# Nanobody design against a Methanospirillum PilT protein-like protein

Target, the PilT protein-like protein from Methanospirillum: MYLLDTNILLELLLQREHASVVIQILQAPDINCSISDFSFHSIGLFLFNKNKKDLYLRFAKDMFKPGGLRILSLLPEYLPELARASDSYGLDFDDAYQYALAKSQNLTLLSYDNDFNKTPEKRVTPEDILDSS

Starting nanobody, numbered sequentially along the chain: QVKLEESGGGLVQAGGSLRLSCAASGSTFSIVSMGWFRQAPGKEREFVADIRSRDGSTYYADSVKGRFTIYRDNYKNTVYLQMNSLKPEDTAVYYCNAKTKNSPHPYWGQGTQVTVSS

Predicted starting complex, target first:
């Protein structure tokens, strides 16, 4: 099971370079993906600032139907892990939030962000998943 | 299964140098990166350096940039940490770490002690 960081979904929503591999990951029946509530809100803020409210509503409708993406939240009891990850690995708040959530839910981070090379647990890209299948 | 064996630790005076080695064995073809973490007494284990297998890209903690260099020997599945300009604050047990395609769990060595005296 995977936790997508914010930029993975922005690749798809903004038709960026990696949009096609992200589509392949989201369509694969044996690959289970979640996002954080932080990523869901961040995508909303970004799209509203670009006057793309309709895209955000379509994203929410299409991605969160049964069998789709789940939204996960970091419970307050896991905030010590967020703080520890920030101190131990030099992650900013946003990255430490995603790391702590992934760790608390036993998820693998799916991200292009090299800051996650600083953690003991692996971080994968969409290409890494497709190459190992 | 990946097994990691560290070596090269020891006692050194401030300003000195040491080179740590980590040899990987077992299912080494699955390794995507190797690196080093360290743990001083009473502190959490912290990131030091990492090198990716695919392209050799390197990443360092801010506290060691410019002083430490991570590099690899492709034939031996061995990663090295060259530590220069050592400070007493670098005193810790240094752990080798490996990440693999086949497991979400990190692999750890048993650690090697580095002690920097003033």
């Amino acid at each position: 099971m995977y936790l997508l960081d914010t930029n993975i979904l922005l690749e798809l929503l903004l038709q960026r370079e990696h949009a096609s591999v992200v589509i392949q990951i989201l369509q694969a029946p044996d690959i289970n993906c979640s996002i954080s509530d932080f990523s869901f809100h961040s995508i909303g803020l970004f799209l509203f600032n670009k006057n793309k409210k309709d895209l955000y509503l379509r994203f929410a409708k299409d991605m969160f139907k049964p069998g789709g993406l789940r939204i996960l939240s970091l419970l307050p009891e896991y905030l010590p892990e967020l703080a520890r990850a920030s101190d131990s690995y030099g992650l900013d708040f946003d990255d430490a939030y995603q790391y702590a959530l992934a760790k608390s839910q036993n998820l693998t981070l799916l991200s292009y962000d090299n800051d996650f090379n600083k953690t003991p647990e692996k971080r994968v890209t969409p290409e890494d998943i497709l190459d190992s299948s | 299964q990946v097994k990691l064996e560290e070596s090269g630790g020891g006692l050194v005076q401030a300003g000195g140098s040491l080179r740590l080695s980590c040899a990987a064995s077992g299912s080494t073809f699955s390794i995507v990166s190797m690196g080093w973490f360290r743990q001083a007494p009473g502190k959490e284990r912290e990131f030091v350096a990492d090198i990716r297998s695919r392209d050799g890209s390197t990443y360092y903690a801010d506290s060691v940039k410019g002083r430490f260099t991570i590099y690899r020997d492709n034939y031996k599945n061995t990663v090295y940490l060259q530590m220069n300009s050592l400070k007493p604050e670098d005193t810790a047990v240094y752990y080798c770490n490996a990440k693999t395609k086949n497991s979400p769990h990190p692999y750890w060595g048993q650690g090697t002690q580095v002690t920097v005296s003033s």

All structures and binding effects here were computed, not measured, and would need confirming by experiment.

Round 1. N102D, in CDR3, left predicted binding about the same. Asn102 only grazed target Lys122, and Asp102 did likewise. The new negative charge formed no salt bridge with that lysine, and the starting design was kept.

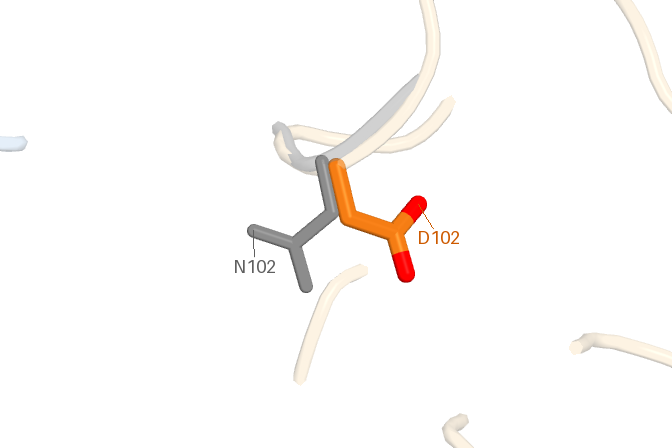
N102D is shown with the old side chain gray and the new one orange; target residues, blue in close-ups, are too distant to appear here. Here and below, any dashes link polar atoms that lie close in one sampled model; the text goes by what most predictions agree on, which may be fewer bonds.

Round 2. The CDR3 change N97V gave a large predicted loss. Asn97 had lightly touched target Pro120, whereas Val97 made no consistent target contact. So slight a contact did not explain the size of the loss, although the polar amide may have suited the loop's base better than a branched hydrocarbon. Asn97 stayed.

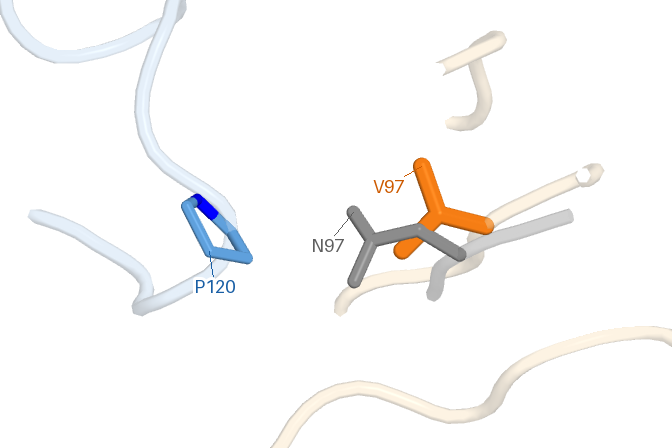
N97V is shown with target Pro120.

Round 3. P104G, further along CDR3, was expected to hurt binding badly. Pro104 had brushed target Thr108, Glu121 and Lys122, and the glycine variant could not be placed reliably on the target. Proline restricts the backbone while glycine frees it, so the loop may have lost a useful shape. The change was dropped.

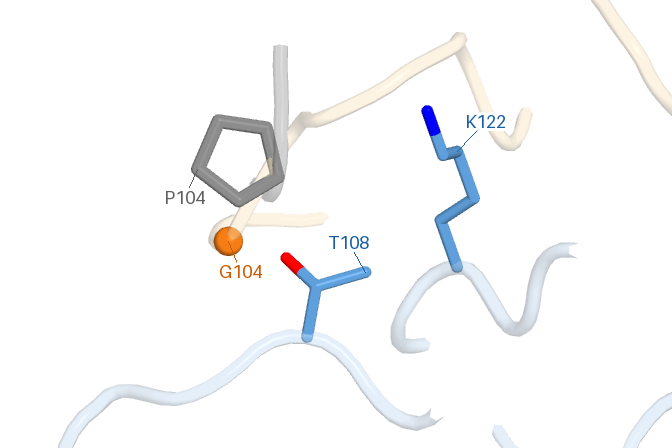
P104G is shown with target Thr108 and Lys122.

Round 4. With S53A, in CDR2, predicted binding was essentially unchanged. Neither serine nor alanine made a lasting contact with the target, which suggested that the hydroxyl contributed little there. The starting sequence remained the best design so far.

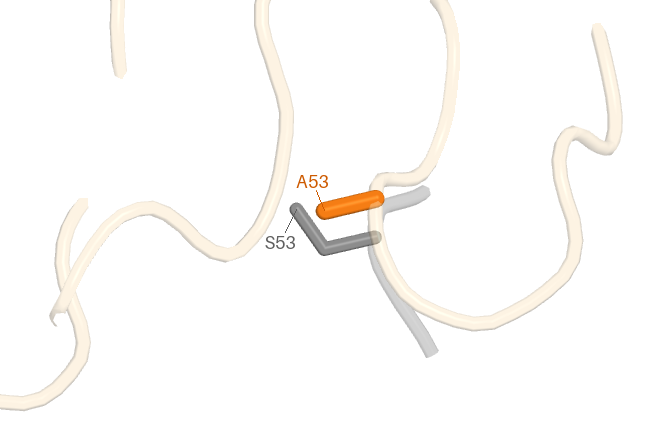
S53A is shown with no target residue near enough to draw.

Round 5. K101P, in CDR3, was predicted to destabilize the complex severely. The backbone of Lys101 had hydrogen-bonded to target Lys122, while the proline variant had no dependable binding position. Proline lacks a backbone NH and limits backbone angles, and either property could have disturbed this stretch of the loop. The change was discarded.

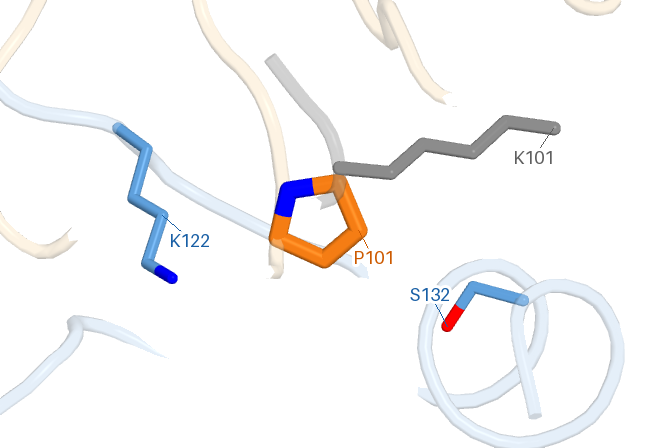
K101P is shown with target Lys122 and Ser132.

Round 6. Y59R, in CDR2, produced a large predicted loss. Tyr59 had rested against target Asn114 and Asn117 and hydrogen-bonded to the latter. With arginine, the arrangement of the complex became uncertain. A flexible, charged side chain was probably a poor substitute for a flat ring with a hydroxyl against these neutral amides. Tyr59 was retained.

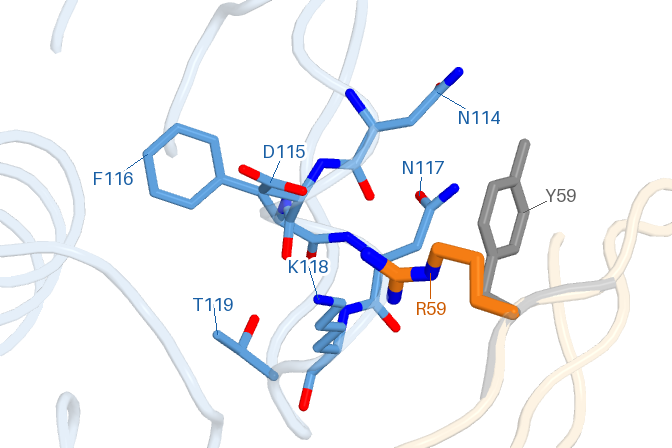
Y59R is laid onto the earlier design's pose, with target Asn114 through Thr119 drawn.

Round 7. K99L, in CDR3, brought a predicted gain. Lys99 had hydrogen-bonded to the target backbone at Asn117 and Thr119 and lain against Pro120, Glu121 and Lys122. Leu99 instead packed against target Glu121, Lys122 and Arg123, and the nanobody shifted. In its CDR1, Phe29 reached target Ser133, and Val32 reached target Val124 and Asp128. Framework residues Phe37, Glu44 and Glu46 lost their packing with target Tyr89, Arg84 and Ser88, respectively. Leucine plausibly suited the hydrocarbon stems of the target's charged side chains while removing a positive charge beside Lys122 and Arg123. This became the best design so far.

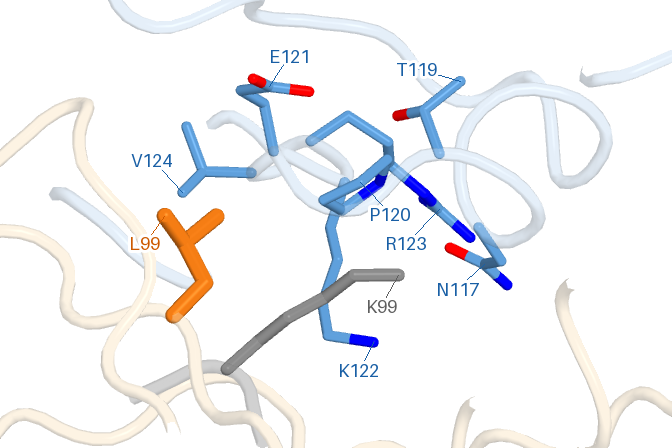
K99L is shown with target Asn117 and Thr119 through Val124.

Round 8. N97H, made on the K99L design, was expected to hurt greatly. In the shifted complex, binder Asn97 hydrogen-bonded to target Lys122 and the backbone of Pro120. His97 kept the Pro120 bond but merely leaned on Lys122. Binder Phe37 and Phe47 gained contact with that lysine, while binder Leu99 left target Arg123, among other adjustments. The larger ring apparently could not reproduce the amide's bonding geometry, and the change was dropped.

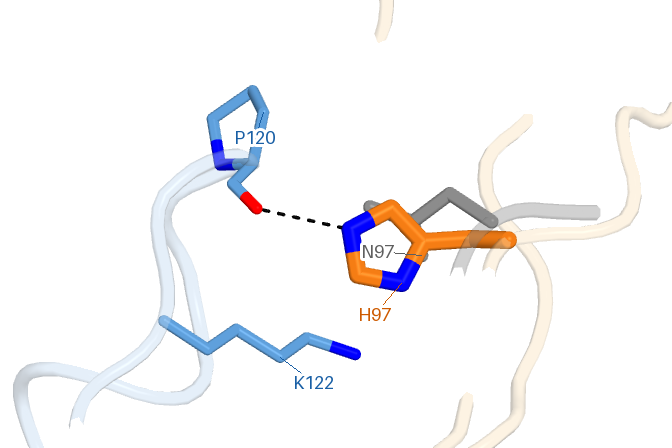
N97H is shown with target Pro120 and Lys122.

Round 9. For P104L, the result was a large predicted loss. Binder Pro104 by now sat against target Asn106, Leu107 and Thr108, and the leucine variant yielded no trustworthy complex. Together with round 3, this suggested that proline's compact ring and backbone constraint mattered more than hydrophobicity alone. Pro104 stayed.

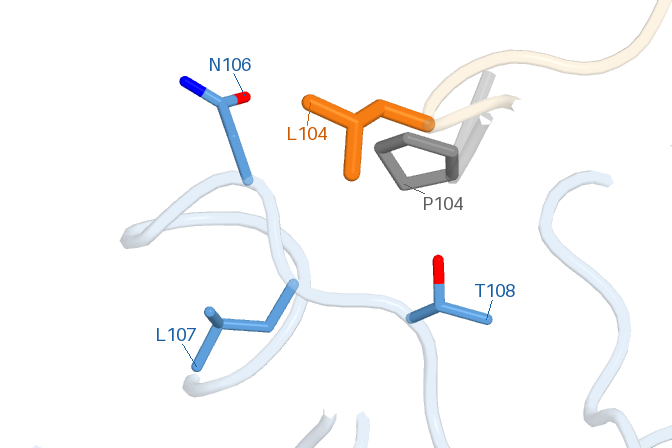
P104L is shown with target Asn106, Leu107 and Thr108.

Round 10. K101V was predicted to stabilize the complex. Binder Lys101 had hydrogen-bonded through its backbone to target Tyr2 and through its side chain to the backbone of target Asp131. Val101 preserved the Tyr2 bond, gave up the Asp131 bond and packed against target Ile129. Binder Phe29 lost contact with target Ser133. The new hydrophobic contact seemed to outweigh these losses, and valine, unlike proline, retained a backbone NH. K99L+K101V was carried forward.

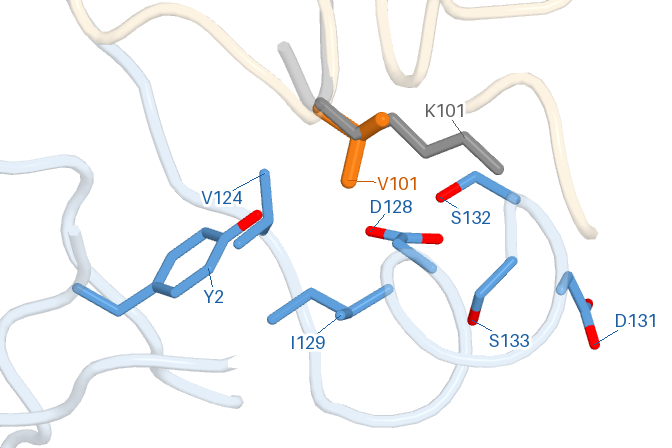
K101V is shown with nearby target residues, including Tyr2, Ile129 and Asp131.

Round 11. N97H, repeated on K99L+K101V, gave a predicted loss. Histidine again held the bond to the target's Pro120 backbone but replaced the Lys122 hydrogen bond with packing. Binder Glu44 gained a salt bridge to target Arg84, while binder Val32, Arg52 and Leu99 lost packing with target Val124, Arg123 and Lys122, respectively. The repeat supported a role for the Lys122 hydrogen bond, and Asn97 was kept.

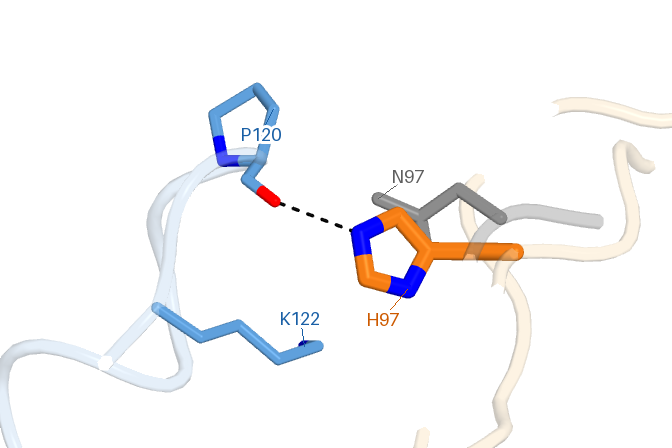
N97H is drawn beside target Pro120 and Lys122.

Round 12. R52Y, in CDR2, was predicted to destabilize the complex strongly. Arg52 had formed a salt bridge with target Asp128 while lying against the similarly charged target Arg123. Tyr52 touched Asp128 and hydrogen-bonded to it and to target Thr125. New polar contacts appeared elsewhere, including one from binder Asp50 to target Asn117, but binder Phe47 lost its packing on that asparagine. Neutral hydrogen bonds apparently could not replace the charge pair, so the best design so far stood.

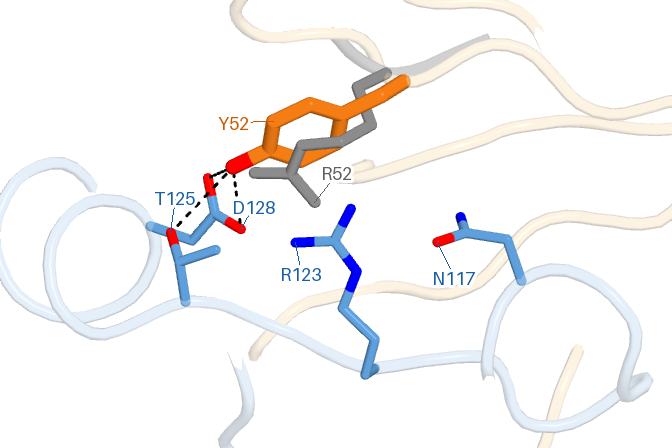
R52Y is shown with target Asn117, Arg123, Thr125 and Asp128.

Round 13. R52Q was expected to hurt binding. Binder Gln52 only skimmed target Asn117 and Arg123, and the salt bridge to target Asp128 was gone. Both neutral replacements had removed the like-charge pairing with Arg123 yet fared worse, suggesting that attraction to Asp128 outweighed that repulsion. Arg52 remained.

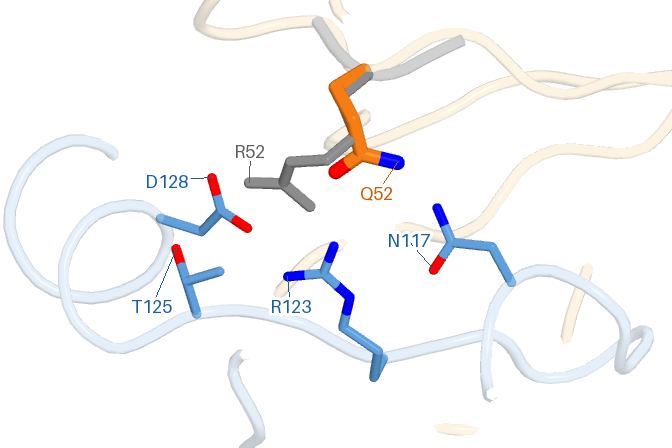
R52Q is shown with target Asn117, Arg123, Thr125 and Asp128.

Round 14. G35P, at the end of CDR1, led to a large predicted loss. Gly35 had made only glancing contact with target Lys122, and no reliable placement emerged for the variant. That contact explained little; proline may instead have distorted the nanobody strand beneath the interface. The change was discarded.

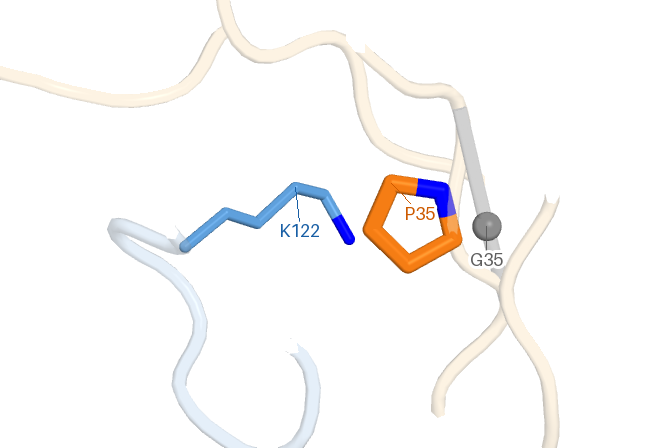
G35P is laid onto the earlier design's pose, with target Lys122 drawn.

Round 15. L99I was expected to help. Binder Ile99 retained leucine's packing against target Glu121 and Lys122 but no longer reached Arg123, and Ser33 in CDR1 gained contact with target Lys122. Since the two side chains are isomers, shape was the likely cause: branching nearer the backbone may have let the nanobody fit more closely around Lys122. The design with Ile99 and Val101 became the best design so far.

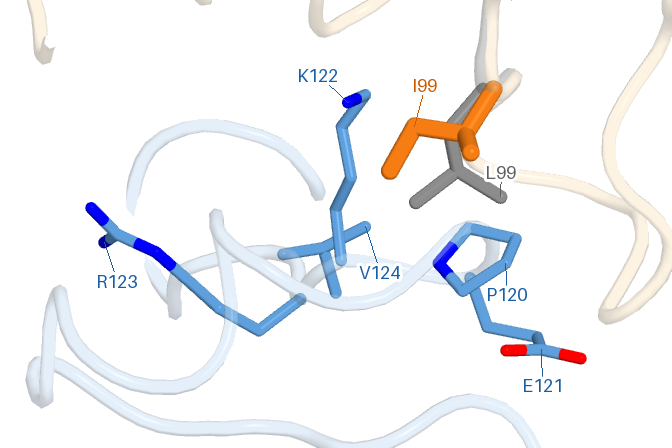
L99I is shown with target Pro120 through Val124.

Round 16. P106K, in CDR3, gave a large predicted loss. Like Pro106, Lys106 lay against target Pro120 and Glu121, and it added a salt bridge to Glu121. Binder Asp50 gained contact with target Asn117, while binder Pro104 lost contact with target Leu107. These contacts did not readily account for the size of the loss, but giving up proline's rigidity may have cost more than the salt bridge returned. The change was dropped.

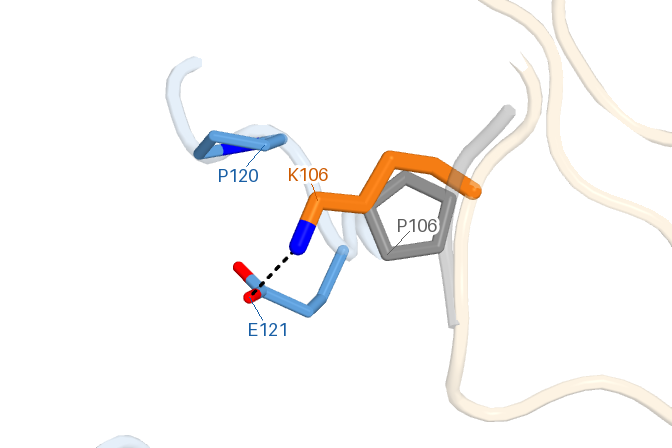
P106K is shown with target Pro120 and Glu121.

The best design overall came from round 15 and carried K99I+K101V relative to the start. It showed a large predicted gain over the starting nanobody, and its interface was modelled with confidence.

Final nanobody: QVKLEESGGGLVQAGGSLRLSCAASGSTFSIVSMGWFRQAPGKEREFVADIRSRDGSTYYADSVKGRFTIYRDNYKNTVYLQMNSLKPEDTAVYYCNAITVNSPHPYWGQGTQVTVSS

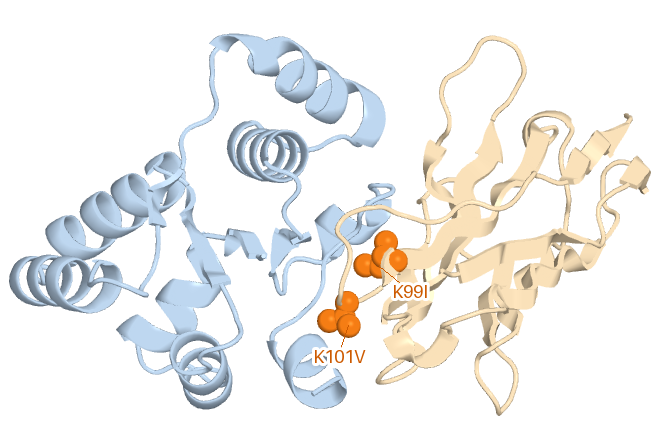
The final complex is shown with the target pale blue, the binder pale orange and the side chains of K99I+K101V as orange spheres.

Against this target, the predictions favored branched hydrophobic side chains at two CDR3 positions that began as lysines. Ile99 lay against target Glu121 and Lys122, and Val101 met target Ile129 while its backbone bonded to target Tyr2. They also favored specific polar partners: Asn97 for target Lys122 and the Pro120 backbone, Arg52 for target Asp128, and Tyr59 against target Asn114 and Asn117.

In the final model, the binder's framework aromatics Phe37, Phe47 and Trp108 covered target Asn117 through Pro120. Binder Asp50 and Arg54 formed salt bridges with target Lys122 and Asp131, respectively. These binder positions were never varied, so their preferences remained untested.

The predictions favored keeping Pro104 and Pro106, probably for loop shape, and avoiding new prolines at binder positions 35 and 101. They also went against valine or histidine at 97, tyrosine or glutamine at 52, and arginine at 59. The changes tried at 53 and 102, which had little or no target contact, made no appreciable difference to predicted binding.